# Designing a minibinder against a Salinispora protein

The target was a putative transcriptional regulator from Salinispora.

Target sequence: MYIWLVTSRRTTLRQALHRATGAMTAQQVADDVGWPVETTRLHLEELVGAQLAERVPGAPRGRGRPPMTYRATVGMDTAGPTQYRLLAGLLARTLREQPNGRALARDAGRAWASEQPTEAIDGAPLSRAATALTSRFEAHEFAPTSTVTGDRADITLWHCPFLDLIADHGDVICSLHDGMVDGITRAAAGTSVTAQLTAFPRPDSCRITLTRRTRRKD

Starting binder sequence: SKVEEVRRKIERLADEMERDNPAFRTPEGRELMRRLYRRLREPEPDPNLKLQQLYIILRQVQEEFGGEMTPKQRREARELIRELEELMEQ

Modelled complex:
Amino acid sequence: MYIWLVTSRRTTLRQALHRATGAMTAQQVADDVGWPVETTRLHLEELVGAQLAERVPGAPRGRGRPPMTYRATVGMDTAGPTQYRLLAGLLARTLREQPNGRALARDAGRAWASEQPTEAIDGAPLSRAATALTSRFEAHEFAPTSTVTGDRADITLWHCPFLDLIADHGDVICSLHDGMVDGITRAAAGTSVTAQLTAFPRPDSCRITLTRRTRRKD
Amino acid sequence: SKVEEVRRKIERLADEMERDNPAFRTPEGRELMRRLYRRLREPEPDPNLKLQQLYIILRQVQEEFGGEMTPKQRREARELIRELEELMEQ
């Protein structure tokens, strides 16, 4: 696990503003976070521009202009830090602990793939499936390369964007991925092509094997 | 089986590291060792996935705690990683 050294300036300043019982001057914020006041004011004004803080005129203190104070706006910073890896790991663990967790994961991957807009792709069913899989997994950072030979296509996925969850949750994560493969293949080629995902046949890749279905009619 | 043989070698290395190195008894070290032992002991019917899971976690141990290992333990970890790579390529 990497230790994140950077709490964003936005997060640090909003925490300081939330610690106060009322609005704070730039000097009060600077004292709280341990920064120079001019730097602190610059970043407080950046928060105001991003609608994460608001300016509030301070109480009058004699004849001078009231000091400017700042308060955090209502709501959370939608551009703030995320922890999707933790969330995904907890959900994957929960799913893995279900008796049918692999099947549920596969179904979720298929549903996701079927719900995406699909552009018409010209060509024979095998070429359509190979193109669709290559395009979709390129867009999601799987780094695909493909070869088509006769009645078979092989797509090598040189990266797994879920890799840091595989050690603990690979059974459901790879089942989810298998469902995505199946759903994309069916959307592109129906039942004319069979797709098989092999997880990590080599340490640096996964492979999708596409074959044209030649089953006779019953 | 060759997968079971490598699994046992990794478990022996883990036992040695936990015995010999106090760093694996810190909160961070205990969590990583717990994950490693779980991967070593939990059944996985897909042998390619099993090998990959062991490879990933052993690499994490080496990357996060390699400086805390003895030279012998580091050598053994590298050898086991290579064995895992060879098994996955077969």
């Amino acid at each position: 696990m990497y230790i994140w050294l950077v709490t964003s300036r936005r997060t640090t300043l909003r925490q300081a503003l939330h610690r106060a019982t009322g609005a704070m001057t730039a000097q009060q914020v600077a004292d709280d976070v341990g920064w120079p006041v001019e730097t602190t004011r610059l970043h407080l004004e950046e928060l105001v521009g991003a609608q994460l803080a608001e300016r509030v005129p301070g109480a009058p203190r004699g004849r001078g202009r009231p000091p400017m104070t700042y308060r955090a706006t209502v709501g959370m910073d939608t551009a703030g830090p995320t922890q999707y890896r933790l969330l995904a790991g907890l959900l994957a663990r929960t799913l893995r602990e279900q008796p049918n967790g692999r099947a549920l994961a596969r179904d979720a991957g298929r549903a996701w793939a079927s719900e995406q807009p699909t552009e018409a792709i010209d060509g024979a069913p095998l070429s359509r499936a190979a193109t669709a899989l290559t395009s979709r997994f390129e867009a999601h950072e799987f780094a695909p390369t493909s070869t088509v030979t006769g009645d078979r296509a092989d797509i090598t996925l040189w990266h797994c964007p879920f890799l840091d969850l595989i050690a603990d949750h690979g059974d459901v994560i790879c089942s989810l991925h298998d469902g995505m493969v199946d759903g994309i293949t069916r959307a592109a080629a129906g039942t004319s092509v069979t797709a098989q995902l092999t997880a990590f046949p080599r340490p640096d890749s996964c492979r999708i094997t596409l074959t044209r279905r030649t089953r006779r009619k019953d | 089986s060759k997968v079971e043989e490598v699994r046992r070698k990794i478990e022996r290395l883990a036992d040695e590291m936990e015995r010999d190195n106090p760093a694996f008894r810190t909160p961070e070290g205990r969590e990583l060792m717990r994950r490693l032992y779980r991967r070593l002991r939990e059944p996985e019917p897909d042998p390619n996935l099993k090998l990959q899971q062991l490879y990933i976690i052993l690499r994490q141990v080496q990357e996060e705690f390699g400086g805390e290992m003895t030279p012998k333990q580091r050598r053994e970890a590298r050898e086991l990683i290579r064995e895992l790579e060879e098994l996955m390529e077969q």

All structures and binding outcomes described here came from computation, and none was measured.

## Helix 3 and its surroundings

The first mutant, E42D+N48Q, was predicted to bind worse than the starting design, which served as the baseline. It shortened an acidic side chain in a binder loop and lengthened an amide in helix 3. Neither design could be placed reliably on the target, so there were no contacts to explain the difference.

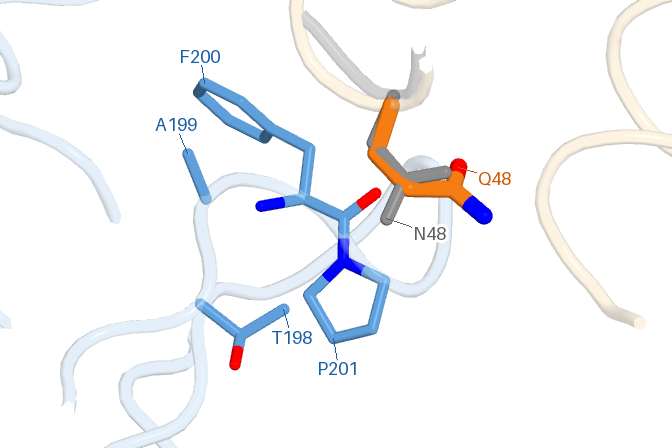
N48Q beside target residues A199, F200 and P201, with the old side chain in gray, the new one in orange and the target's residues in blue. Only one of the repeated predictions is pictured each time, with dashes for its possible hydrogen bonds; a bond that most other predictions lack is treated as absent in the text.

Q53Y behaved as a weaker binder in the prediction. The swap put a large aromatic ring in place of a flexible amide on helix 3, and the binder's position remained uncertain.

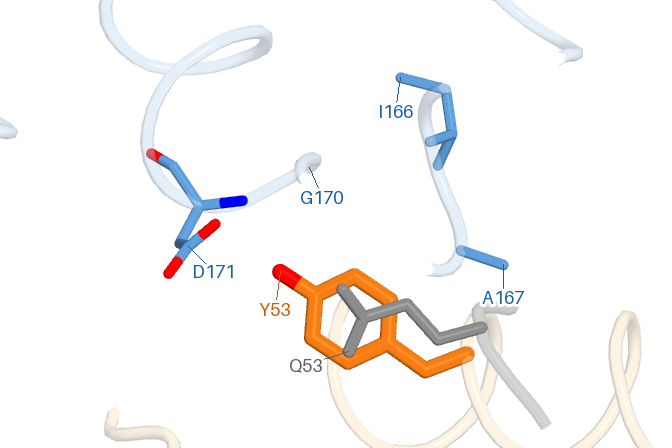
Q53Y with target residues I166, A167, G170 and D171.

As for Q53K, the modelled binding was again looser than the baseline's. Lysine kept glutamine's flexibility and added a positive charge, but no dependable arrangement emerged to show why that hurt.

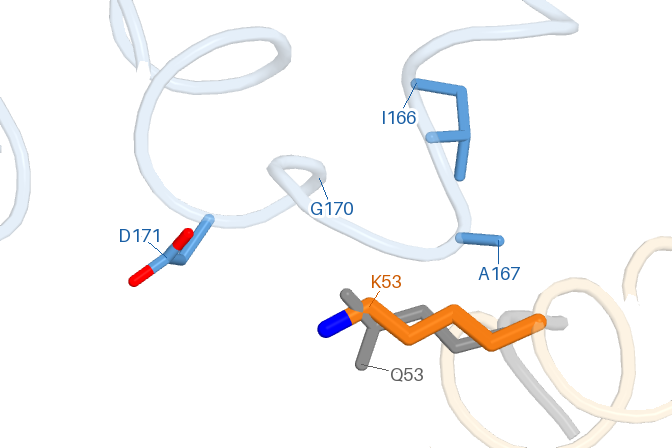
Q53K with target residues I166, A167, G170 and D171.

Compared with the baseline, R35V+L49R was predicted to reduce affinity. It removed a positive charge from helix 2 and put one in place of a hydrophobic side chain on helix 3. With the complex still unresolved, neither swap could be singled out.

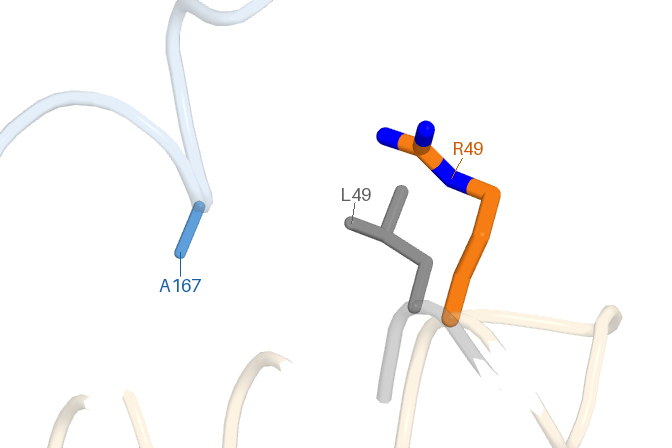
L49R near target A167, with the old binder laid onto the new pose.

With N48E+E89Q, the binder was expected to bind worse. Helix 3 gained a negative charge and helix 4 lost one, again without trustworthy contacts to interpret. The starting design remained the baseline.

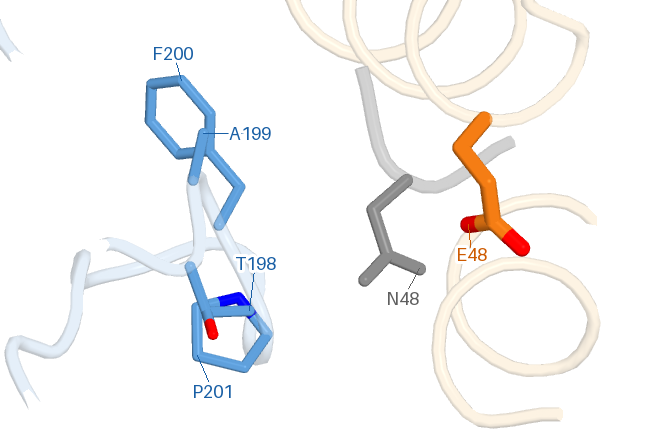
N48E beside target residues T198, A199, F200 and P201.

E44S+Q52M came out as a far better predicted binder, and it settled into a defined position on the target. The binder's new M52, on helix 3, lay against target loop residues F200 and P203, while its S44 made no consistent contact.

Methionine is flexible and nonpolar, so it plausibly suited the phenylalanine and proline rings better than a polar glutamine did. Removing the charge at binder position 44 may also have helped, and the swaps were never tested separately. Both went into the new baseline.

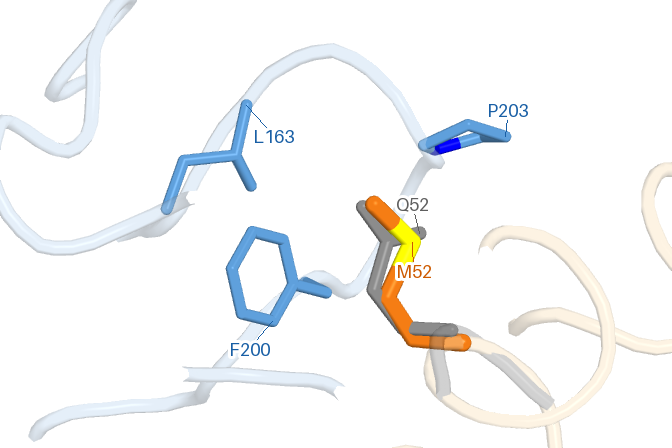
Q52M with target residues L163, F200 and P203.

## Helices 2 and 4

For R38Y, predicted binding was about the same as the baseline's. On helix 2, the binder's R38 had formed a salt bridge with target D168 and a hydrogen bond to its backbone, but it also sat near the positive charge of target R96. Tyrosine gave up the D168 interactions and hydrogen bonded to R96 instead. The lost attraction may have been offset by the new bond and the relief from repulsion. The baseline kept its arginine.

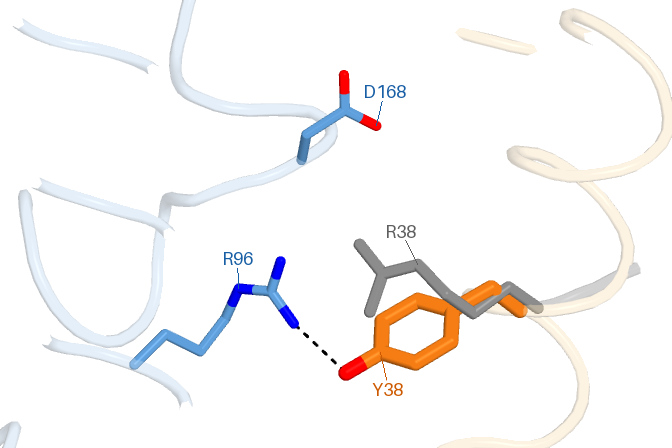
R38Y with target residues R96 and D168.

E85V was predicted to lower affinity relative to the baseline and was dropped. Both glutamate and valine rested against target P203 from helix 4, so the local contact did not explain the result. Elsewhere, binder L49 lost touch with target C174 and F200, while binder I56 reached target L163. That suggested a shift in how helix 3 was seated, which may have cost more than it gained.

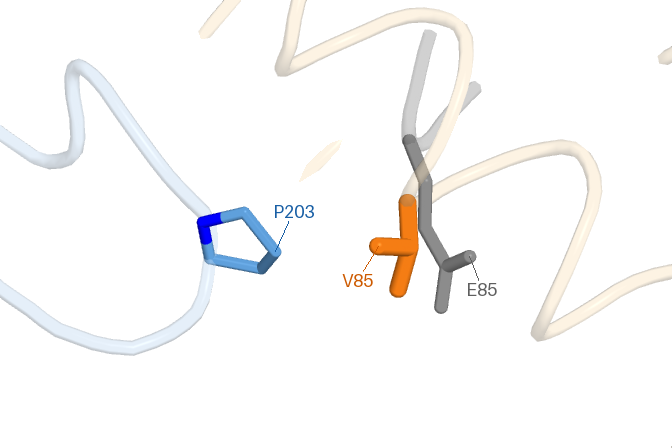
E85V beside target P203.

With R35N, the binder was expected to hold the target less well. Its R35, on helix 2, had leaned against target D168 and formed a salt bridge with it, whereas the shorter, neutral asparagine made no lasting contact.

The interface rearranged as well. Binder R39 took over the salt bridge, binder R38 was no longer close to target R96, and binder I56 met target L163. Meanwhile, binder L49 and I57 lost their contacts with target C174 and A167, respectively. The substitute bridge apparently did not make up for the losses, and R35 stayed.

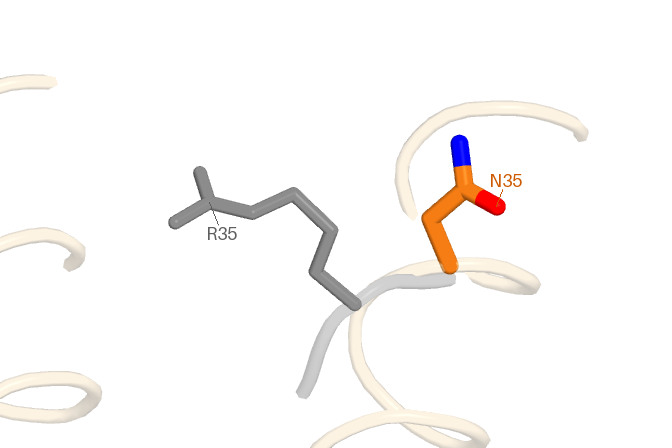
R35N with the old binder laid onto the new pose and no target residue close enough to draw.

## Along helix 3 and its neighbours

I56A+Q90M behaved as a poorer binder in the prediction and was set aside. The binder's I56 had nestled against target I166 and A167, but alanine only grazed A167. Binder position 90 had no persistent contact as either glutamine or methionine. Lost hydrophobic packing at position 56 was the likelier cause, although the pair did not isolate it.

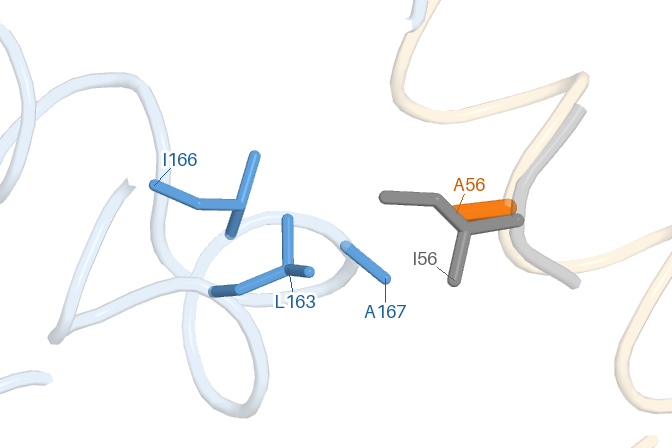
I56A with target residues L163, I166 and A167.

In the case of Q53L+I56V, modelled binding was far looser, and the binder no longer had a reliable placement. In the baseline, binder Q53 and I56 both lay against target I166 and A167, and Q53 also hydrogen bonded to the backbone of those residues. Leucine's side chain cannot make such bonds, and valine has less reach than isoleucine. Weakening both holds on the same patch could explain the large drop. Neither swap was kept.

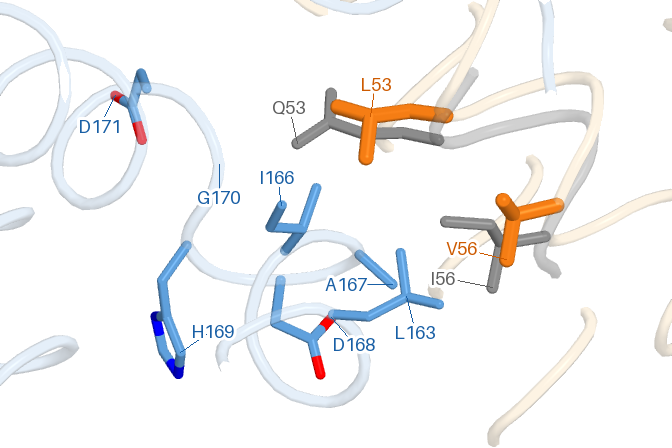
Q53L+I56V with target residues including L163, I166, A167 and D168.

K50F, compared with the baseline, was predicted to enhance affinity. Neither lysine nor phenylalanine at this helix 3 position touched the target consistently, so direct contact did not explain the gain. However, binder R39 acquired hydrogen bonds to the backbone of target A167 and D168. The swap may have acted indirectly, perhaps by adjusting how the binder's helices sat together. It joined E44S+Q52M in the baseline.

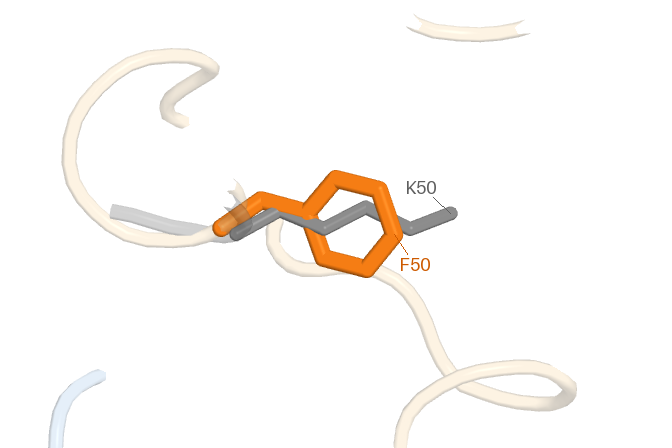
K50F, with no target residue near enough to be shown.

With R38W+Q53V in place, the binder was predicted to bind worse. Its new tryptophan lay against target R96, removing the clash of like charges but also the bonds to target D168. Its valine still touched target I166 and A167 but lacked glutamine's hydrogen bonds to their backbone, and binder I56 slipped away from A167.

Since R38Y had been tolerated earlier, suspicion fell more on Q53V, though the bulkier tryptophan could have contributed. The baseline did not change.

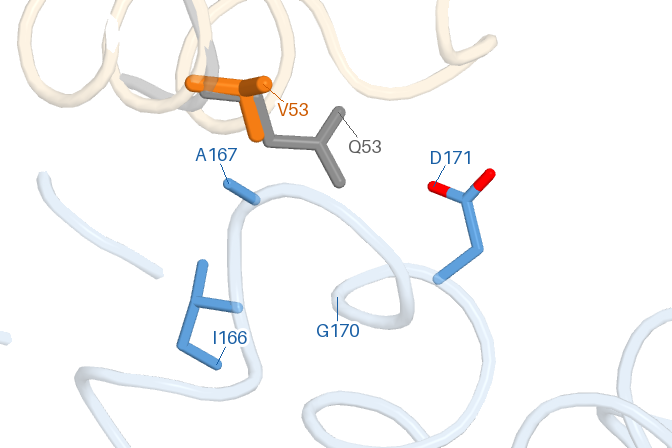
Q53V with target residues I166, A167, G170 and D171.

L49F+I56Q was modelled as a severely weakened binder, with no dependable position on the target. Binder L49 had fitted against target G170, D171 and F200, where a rigid aromatic ring may have been too large. At binder position 56, glutamine brought a polar amide to a spot that had faced the nonpolar side chains of target I166 and A167. Either swap or both could have been responsible, and both were discarded.

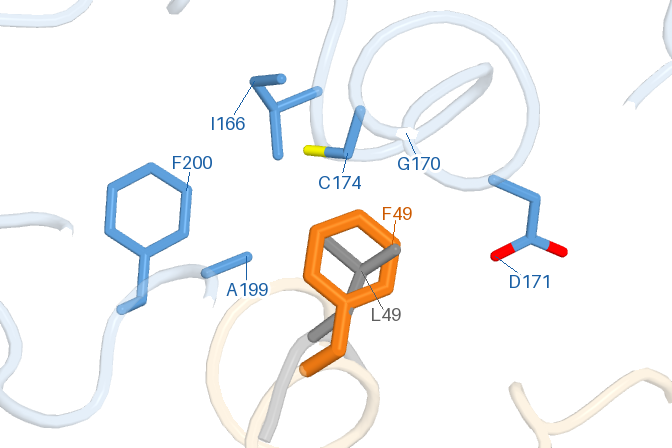
L49F with target residues including G170, D171, C174 and F200.

For I56L+E89M, the prediction was tighter binding than the baseline's. Binder L56 kept the contacts with target I166 and A167 and also reached target L163. On helix 4, binder E89 had only brushed target P201, R202 and P203, whereas methionine settled against R202 and P203. Binder R39 lost its hydrogen bond to the backbone of target D168.

Leucine's different branching and methionine's nonpolar chain both appeared to improve packing, so neither could take sole credit. The pair was carried forward.

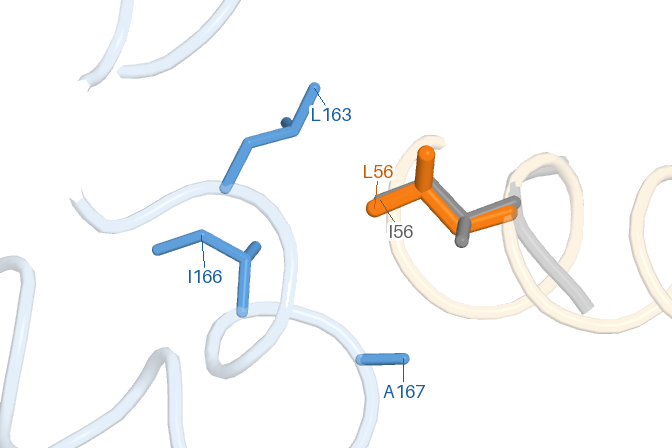
I56L with target residues L163, I166 and A167.

Against that baseline, I57F+E68D was predicted to leave affinity about the same. At binder position 57, phenylalanine touched target A167 as isoleucine had, and the larger ring found no new partner. Binder position 68 made no stable contact before or after. Binder R39 regained its hydrogen bond to the backbone of target D168, but with no clear benefit, and the swaps were not adopted.

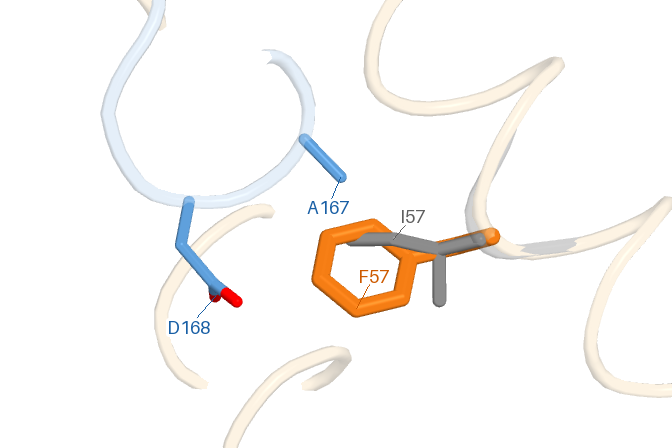
I57F beside target residues A167 and D168.

## The interface as a whole

The best design was E44S+K50F+Q52M+I56L+E89M. It had a confidently modelled interface and was predicted to bind far better than the starting design.

Final binder sequence: SKVEEVRRKIERLADEMERDNPAFRTPEGRELMRRLYRRLREPSPDPNLFLMQLYLILRQVQEEFGGEMTPKQRREARELIRELEELMMQ

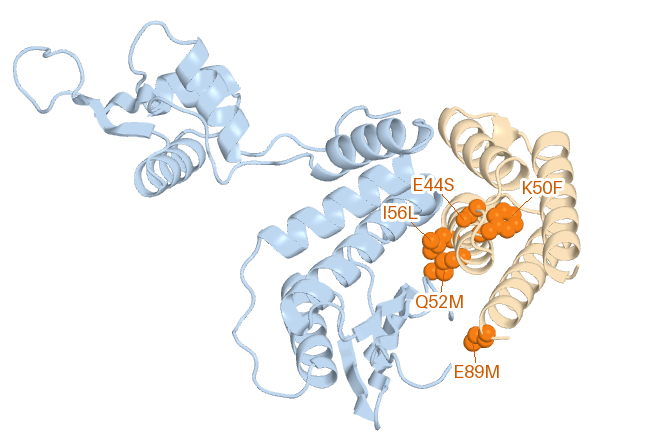
The final complex, with the target in pale blue, the binder in pale orange and the side chains that differ from the start as orange spheres.

The predictions favored a binder whose helix 3 spanned the target's helical surface around I166 and A167 and its loop from F200 to P203. On the helical side, the preferred binder residues were a leucine at 56 reaching target L163, I166 and A167, and a hydrophobic side chain at 57, where isoleucine and phenylalanine both served. At binder position 53, they favored glutamine, which could both pack and hydrogen bond to the target's backbone. Every mutant that replaced it fared worse.

Binder L49 linked the two regions, touching target G170, D171, C174 and F200. The target loop appeared to suit flexible, nonpolar partners, with binder M52 against F200 and P203 and binder M89 against R202 and P203. The binder's Y55, E85 and M88 also gathered around that proline. Phenylalanine was preferred to lysine at binder position 50, seemingly for indirect reasons.

Polar contacts completed the modelled interface. Binder position 35 favored arginine, which paired with target D168, while position 38 accepted either arginine or tyrosine. Binder S44 hydrogen bonded to target D171, and binder R39 and N48 to the backbone of target A167 and F200, respectively.

The predictions argued against giving up the binder's R35 or Q53, or putting valine at 85. Less firmly, because those swaps came in pairs, they also argued against replacing its N48, placing a smaller or polar side chain at 56, or placing a charged or aromatic one at 49.